The target is a bacterial SDR family NAD(P)-dependent oxidoreductase.

Target sequence: MCGVLTDYTLSSEWRHMKSQVIQKPVVVILGNAGNIGYLAAKAFACQGTVVAMLHEAGEESCHIVDCLPGSSHLVMSGRLNHSSDLASFAGLVHTLYGRVDYLIICEDASVEVQGLSCSSRVRLSVLLEHAFVSGAMIVNMVSRSGKKGVWVEDIAGLENCLNRRDVRMSQIVIHRPVFRYVSQSRLASSACAAALFLCGNEGRHIHREYIVVNGRKAAWRPGRRPESFLSLFNSCLEFCSICSRMVFQDA

Starting binder: MRRRDRRLRAVLVDPETGRRLILYAYFLDDDPRRGRRPLLVEVVEVDERGRERTIAVRRAVLRLPR

Predicted complex (target, then binder):
């Protein structure tokens, strides 16, 4: 009783491919959000996970697939907020793999145009409901920039739409700083490592939580490390009058 | 053209609307040097009378096992 998928027919070539996948974990990735989805795809594939990804139509599926280690990956292009595209993608996932161990939803909340809608997250999750394995993890990865501070999407709405109490959900917030002293790829890589942790055995007891990845390191206070002139300089720029007193320099 | 002996066919029902969709996927001939197969994916809507209408054609890439 598969809910959305009611029947299917596979030629021998398709049956052969499906038989090769049946014993491997499967990650479904919705969206790319700049490059986060692609990096997640690589991270999970490097762990031996089969990747099924739906990305925006303007991107090259061949490039993504060529960079993934392993086999049996599916990369489909489509409109992320279009119900028939979501349904067809979910149908392929059900038919080819029949299981979903992880769902990674990638959103760039900084983009005002055609971001991934809340309803699309819910819809894909509902379409995949019967394919989730027991203890599956849904990770909502949200990229934000600027000063828009604290935002944590309410995942309770998603939980209420699924009839699966054995599916875990968490969120990773990638908060990009205003200053560009940390590369986008470094932040995205850290977020993907967090996603792997949440999805792995060591994260199996985490549910309804969030992790903020913001690129900050523990820093010495200026009094303890006076040689950090750049740190002092930046602090003083917020209060221009203080900068005039910083005649003392480390260089 | 479409090689029925080389296709995937799936019948989907939208749990919210009850509408039926048929999904067809076909391997296209491809460059074997890269070990990947492009797919043509057709989405067919079925109305209350059982009439079929192709509503979307999408592309995907599948990496086959060796």
């Amino acid at each position: 009783m598969c809910g959305v998928l009611t029947d299917y027919t596979l030629s021998s070539e398709w049956r052969h491919m499906k038989s090769q996948v049946i014993q491997k974990p499967v990650v479904v990735i919705l969206g790319n959000a700049g490059n986060i989805g692609y990096l997640a795809a690589k991270a999970f594939a490097c762990q031996g996970t089969v990747v099924a990804m739906l990305h925006e139509a303007g991107e090259e599926s061949c490039h993504i697939v060529d960079c993934l280690p392993g086999s049996s990956h599916l990369v489909m292009s489509g409109r992320l907020n279009h119900s028939s595209d979501l349904a067809s993608f979910a149908g392929l996932v059900h038919t080819l793999y029949g299981r979903v161990d992880y769902l990674i939803i990638c959103e760039d909340a900084s983009v005002e145009v055609q971001g991934l809608s809340c309803s699309s997250r819910v819809r894909l999750s509902v379409l995949l409901e019967h394919a989730f394995v027991s203890g599956a993890m849904i990770v909502n990865m949200v990229s934000r920039s600027g000063k828009k501070g604290v935002w944590v999407e309410d995942i309770a709405g998603l939980e209420n739409c699924l009839n699966r109490r054995d599916v875990r959900m968490s969120q990773i917030v990638i908060h990009r700083p205003v200053f560009r002293y940390v590369s986008q790829s470094r932040l995205a890589s850290s977020a993907c490592a967090a996603a792997l942790f949440l999805c792995g055995n060591e994260g199996r007891h985490i549910h309804r939580e969030y992790i903020v990845v913001n690129g900050r390191k523990a820093a010495w206070r200026p009094g303890r490390r006076p040689e950090s002139f750049l740190s002092l300089f930046n602090s003083c720029l917020e209060f221009c009058s203080i900068c005039s007193r910083m005649v003392f320099q480390d260089a | 053209m479409r090689r029925r002996d080389r296709r995937l066919r799936a019948v989907l029902v939208d749990p919210e609307t009850g509408r039926r969709l048929i999904l067809y996927a076909y391997f296209l001939d491809d460059d074997p040097r890269r070990g990947r197969r492009p797919l043509l994916v057709e989405v067919v809507e079925v109305d209350e009378r059982g009439r079929e209408r192709t509503i979307a054609v999408r592309r995907a890439v599948l990496r086959l096992p060796r």

Every structure and outcome here is a computed prediction, with no binding measurements behind it.

The first mutant changes the binder's leucine 12 to glutamine and alanine 60 to arginine, and is strongly disfavored by the calculation. Leu12, in strand 1, lay against the target's Val4, Leu5 and Gly91, while Ala60, in strand 4, touched target Met76. Both swaps put polar groups at nonpolar contacts, but the mutant cannot be placed reliably, so the cause is uncertain.

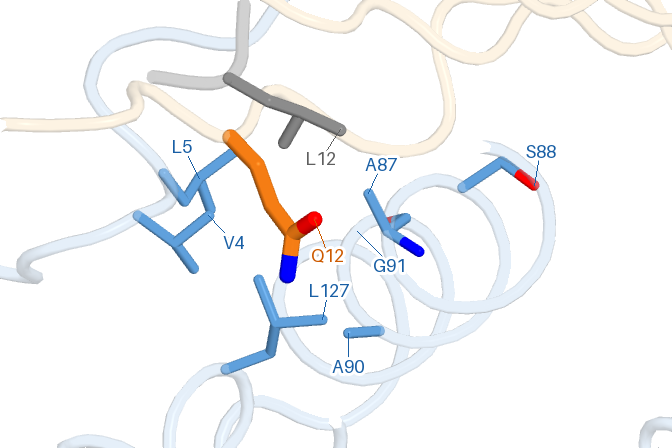
Leucine 12 to glutamine, overlaid on the earlier pose near Val4, Leu5 and Gly91, with the old side chain gray, the new one orange and target residues blue. Each close-up shows one of several predicted models, with close polar atoms joined by dashes; a bond that most other predictions lack is treated as absent in the text.

Changing leucine 12 to glutamate and alanine 25 to isoleucine is predicted to be tolerated. Glu12 keeps only target Gly91, and position 25, in strand 2, moves from target Trp14 to Leu92 and Thr95. The binder shifts, losing backbone bonds to target Thr9 and Ser11 but gaining contacts elsewhere, perhaps in compensation. The starting design remains the baseline.

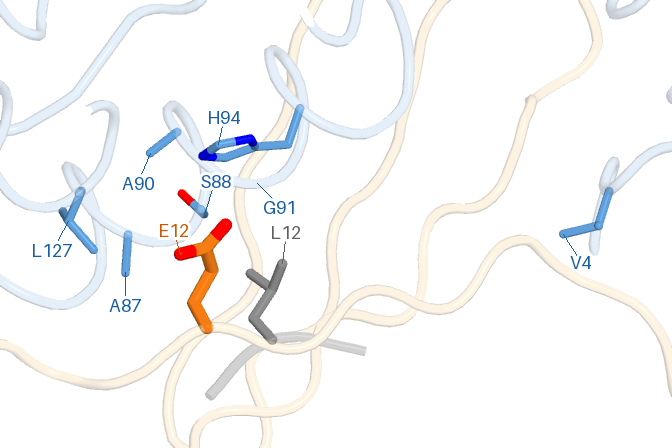
Leucine 12 to glutamate, near target Val4 and Gly91.

Phenylalanine 27 to tyrosine with alanine 60 to glutamate gives a large predicted loss. Strand 2's Phe27 rested on target Glu13 and Trp14, whereas Tyr27 only grazes Glu13. The binder docks differently, with Glu60 hydrogen bonding to target Gln20 and Ser72, possibly because a charge suits the Met76 site poorly.

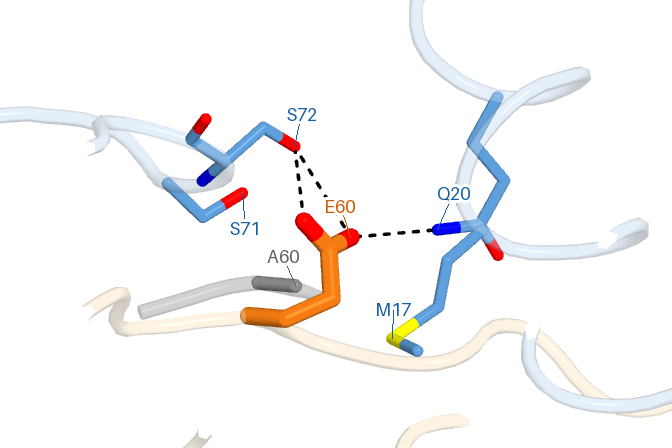
Alanine 60 to glutamate near target Gln20 and Ser72, with the old binder overlaid on the new pose.

With phenylalanine 27 to asparagine and arginine 63 to lysine, predicted affinity increases. Asn27 makes little contact. In strand 4, Lys63 keeps the backbone pairing with target Ser72 and His73, and hydrogen bonds to the backbone of Leu68 and Gly70 where arginine reached Val65 and Leu68. Binder Arg7 also gains a salt bridge to target Glu13. Either swap could be responsible, and both enter the new baseline.

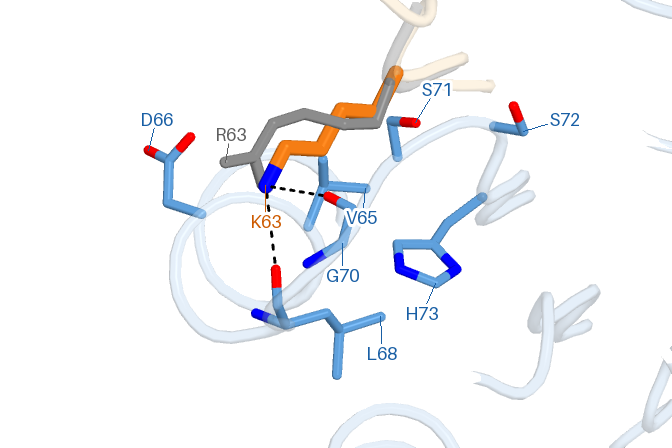
Arginine 63 to lysine, beside target Val65, Leu68, Gly70 and His73.

Next come arginine 6 to aspartate and aspartate 31 to proline, which are predicted to be very damaging. Both sit in loops and hardly engage the target before or after. Neighboring Arg7, however, loses its bonds to target Ser11 and Glu13, suggesting an indirect effect.

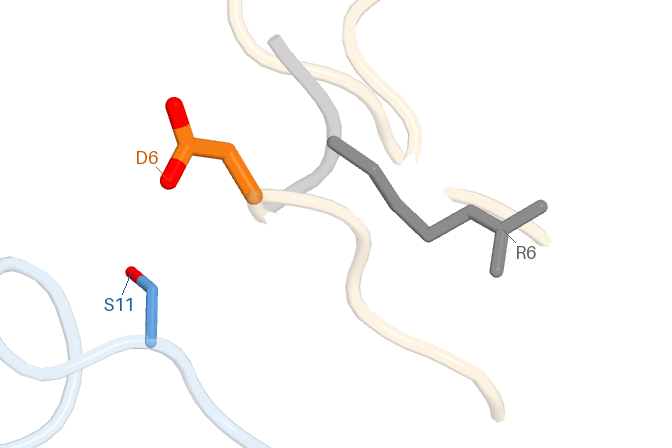
Arginine 6 to aspartate, near target Ser11.

Alanine 25 to tyrosine plus arginine 37 to glutamate underperforms badly in silico. No dependable complex emerges. Tyrosine may crowd target Trp14, which Ala25 touched, while the charge reversal in strand 3 would turn a salt bridge with target Glu13 into repulsion.

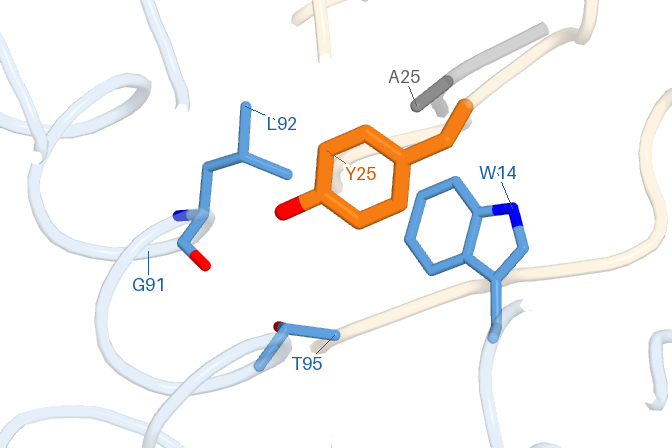
Alanine 25 to tyrosine, with target Trp14, Leu92 and Thr95.

When the swaps are alanine 25 to tryptophan and leucine 62 to histidine, predicted affinity decreases sharply. Both original residues touched target Trp14, and strand 4's Leu62 also met Met17 and Leu74. In a shifted pose, Trp25 lies against target Gly91 and Leu92, and His62 against Ser72 and Leu96. Added bulk and polarity may disrupt the hydrophobic fit around Trp14.

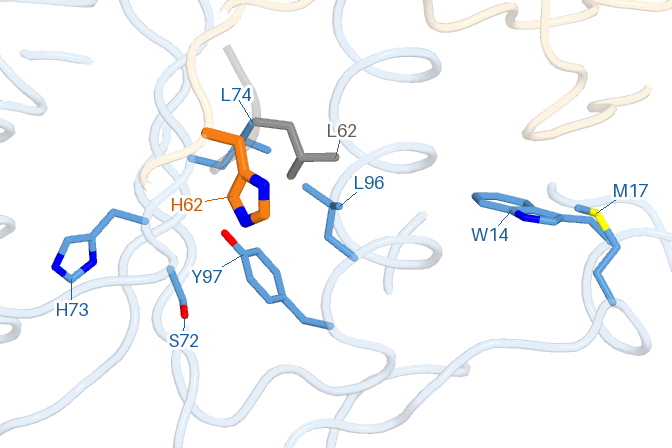
Leucine 62 to histidine, among target Trp14, Met17, Ser72 and Leu96.

A mutant combining arginine 58 to leucine and proline 65 to lysine brings a large predicted loss. Its placement is unresolved. Leucine cannot reproduce the salt bridge from strand 4's Arg58 to target Asp85, and lysine replaces a rigid loop residue that leaned on target Met17. Either could matter.

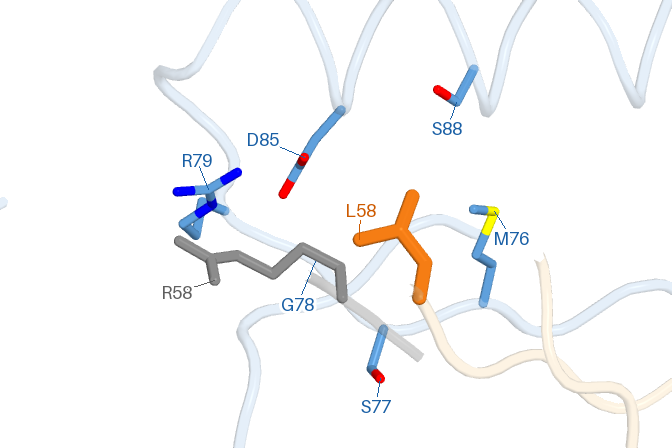
Arginine 58 to leucine, near target Met76, Arg79 and Asp85.

The calculation heavily disfavors lysine 63 to valine with leucine 64 to arginine. Valine cannot make lysine's side-chain hydrogen bonds, and Leu64, in the terminal loop, only brushed the target. With no trustworthy pose, the contacts cannot settle the cause.

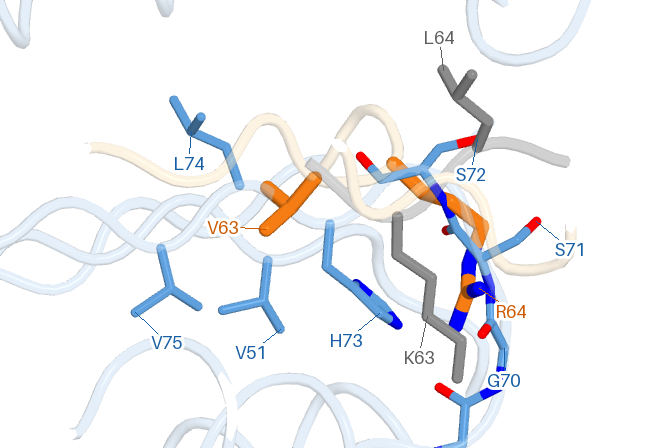
Lysine 63 to valine and leucine 64 to arginine, overlaid on the earlier pose near target Gly70, Ser71 and His73.

Leucine 23 to valine, paired with lysine 63 to arginine, is predicted to be highly damaging. Strand 2's Leu23 covered target Ser88, Gly91 and Leu92, but the shorter valine reaches only Ser88. Arg63 bonds to target Val65 instead of Leu68 and Gly70, and the binder shifts. Thinner packing against the helix is one plausible cause.

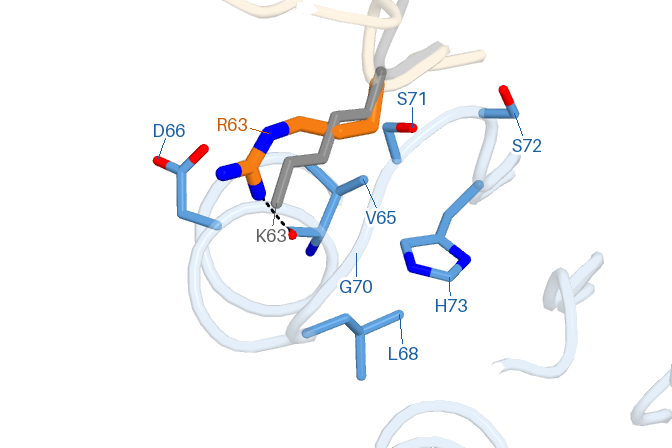
Lysine 63 to arginine, with target Val65, Leu68 and Gly70.

For alanine 10 to tyrosine, again with lysine 63 to arginine, predicted affinity decreases steeply. Strand 1's Ala10 sat just within reach of target Leu5, Asp7, Tyr8 and Thr95, where a ring may not fit. The model finds no convincing arrangement, and arginine's share of the loss is unknown.

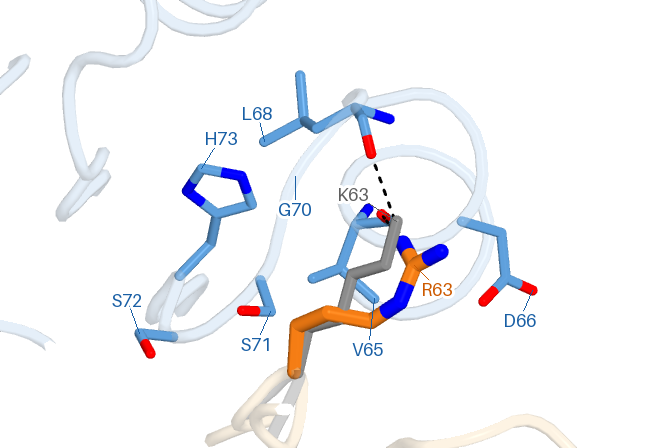
Lysine 63 to arginine, near target Ser71, Ser72 and His73.

Lysine 63 to aspartate with leucine 64 to tyrosine leaves predicted affinity about unchanged. Asp63 loses the bonds to target Leu68 and Gly70 but keeps the backbone pairing, while Tyr64 settles against target Glu13 and Met17. Positive charge at 63 therefore seems dispensable, at least alongside this tyrosine. Neither swap is kept.

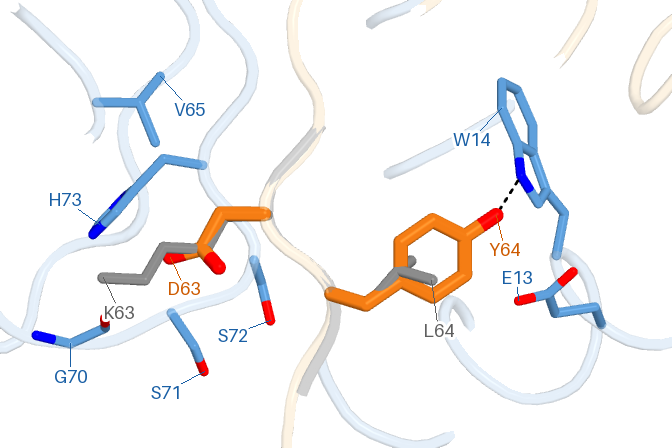
Lysine 63 to aspartate and leucine 64 to tyrosine, near target Glu13, Val65 and Ser71.

Swapping leucine 12 to alanine and proline 15 to leucine is strongly disfavored by the calculation. Ala12 no longer reaches target Leu5. In the adjoining loop, Leu15 gives up proline's contact with target Val4 and only skims Val126. Together they probably loosen the hold on the target's N-terminal segment.

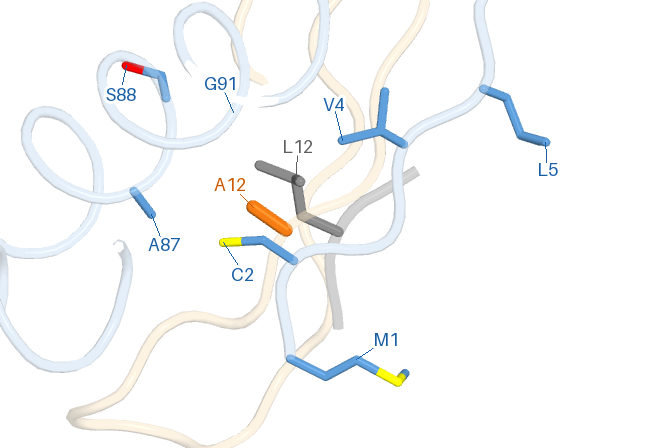
Leucine 12 to alanine, near target Val4, Leu5 and Gly91.

A large predicted loss follows alanine 25 to arginine with proline 65 to arginine. Arg25 trades target Trp14 for Leu92, Arg65 leaves target Met17, and binder Val11 loses its backbone bonds to target Thr6. Long, charged side chains appear ill suited to one or both of these nonpolar contacts.

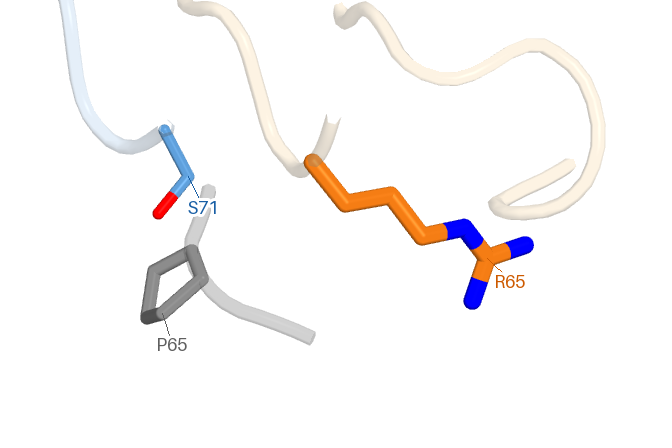
Proline 65 to arginine near target Ser71, with the old binder overlaid on the new pose.

Valine 43 to leucine with alanine 56 to serine far outperforms the baseline in silico. Both original residues were scarcely in contact. Leu43, in strand 3, now fits against target Ser84, Ala87 and Ser88, while Ser56, in strand 4, touches Ser84 and hydrogen bonds to Asp85. Binder Asp14 also regains a salt bridge to target Arg123. Extra reach and a hydroxyl seem to close a gap along the helix, though their contributions cannot be separated. This mutant becomes the baseline.

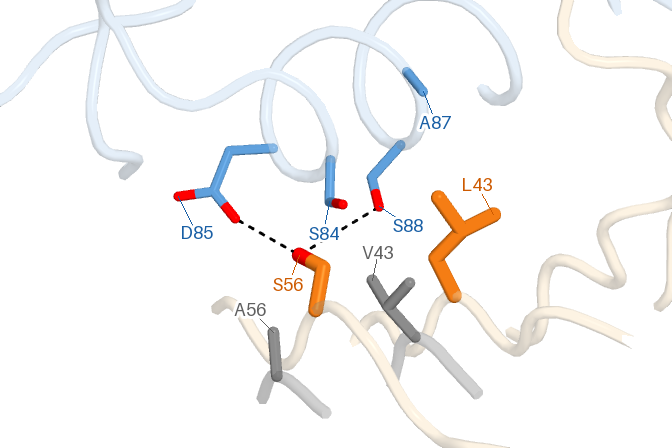
Valine 43 to leucine and alanine 56 to serine, beside target Ser84, Asp85, Ala87 and Ser88.

Leucine 12 to isoleucine with proline 65 to glutamate is predicted to be damaging. Ile12 keeps target Leu5 and Gly91 but misses Val4, and Glu65 moves from target Met17 to Ser71. Binder Leu43 also loses target Ala87 and Ser88, which may account for some of the decline.

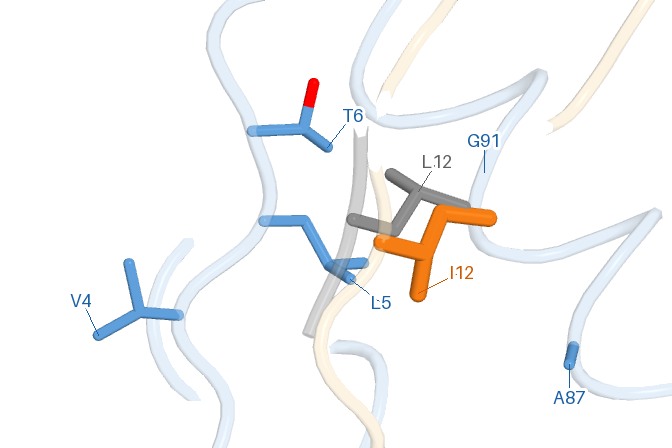
Leucine 12 to isoleucine, near target Val4, Leu5 and Gly91.

With alanine 60 to leucine and leucine 64 to tryptophan, the mutant underperforms severely in silico. Its docking is too uncertain to read. The original residues touched target Met76 and Glu13, respectively. Leucine, arginine and glutamate at 60 all accompany large predicted losses, hinting at limited room, although each came with another swap.

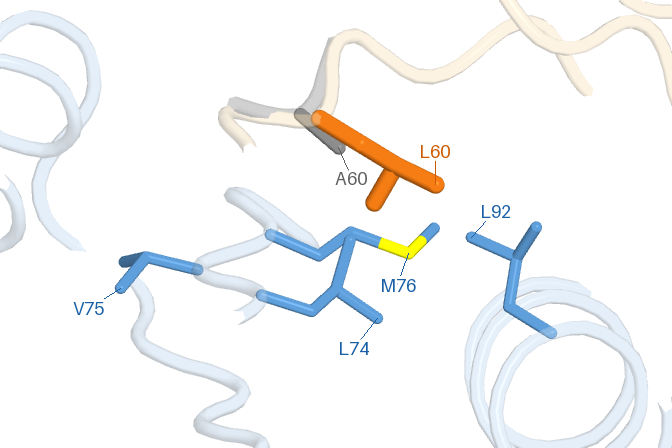
Alanine 60 to leucine, overlaid on the earlier pose near target Leu74, Met76 and Leu92.

Valine 11 to threonine with leucine 12 to phenylalanine is predicted to be tolerated, with no clear gain. Thr11 preserves strand 1's backbone bonds to target Thr6 and Asp7, which depend little on the side chain. Phe12 covers target Val4, Leu5 and Gly91 as leucine did. The baseline stands.

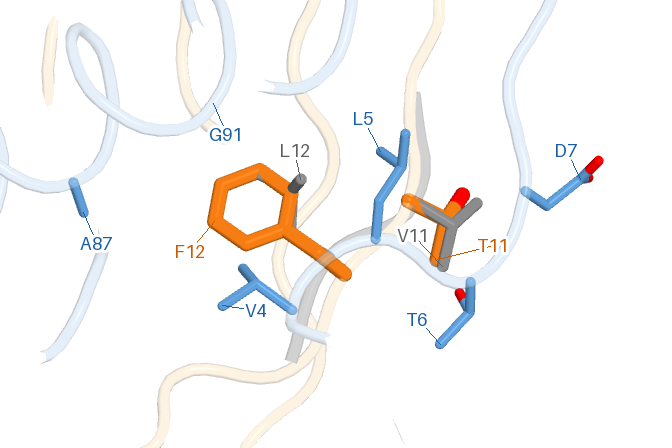
Valine 11 to threonine and leucine 12 to phenylalanine, along target Val4, Leu5, Thr6 and Asp7.

The best design overall carries Asn27, Leu43, Ser56 and Lys63. It shows a large predicted gain over the start, and its interface is modelled with confidence.

Final binder: MRRRDRRLRAVLVDPETGRRLILYAYNLDDDPRRGRRPLLVELVEVDERGRERTISVRRAVLKLPR

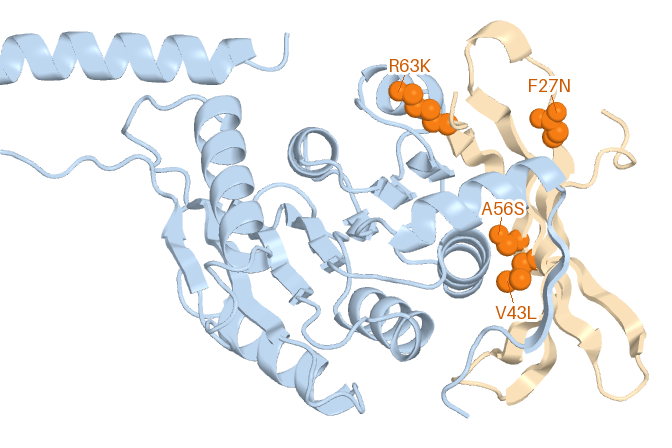
The final complex, with the target pale blue, the binder pale orange and the changed side chains as orange spheres.

Against this target, the predictions favor a binder that pairs its backbone along two edges: strand 1 with the target's Val4 to Ser11, and strand 4 with Ser72 to Ser77. Between them, they favor nonpolar side chains, with binder Leu8, Ala25, Leu39 and Leu62 around target Trp14, and Leu23 against Leu92. Leucine or phenylalanine suits binder position 12, although glutamate passes in a shifted pose. Leu43 and Ser56 together suit the helix around target Ser84, and Asn27 with Lys63 is preferred to the starting pair.

The favored model also matches charges, with binder Arg7 and Arg37 meeting target Glu13, Arg36 meeting Asp66, Arg58 meeting Asp85, and Asp14 and Glu16 meeting Arg123. The calculations argue against enlarging binder Ala10 or Ala60, putting aromatics or arginine at 25, shortening Leu23, giving up Arg37 or Arg58, and replacing Pro65 with a charged residue. Because every mutant carries paired swaps, each of these preferences remains an inference.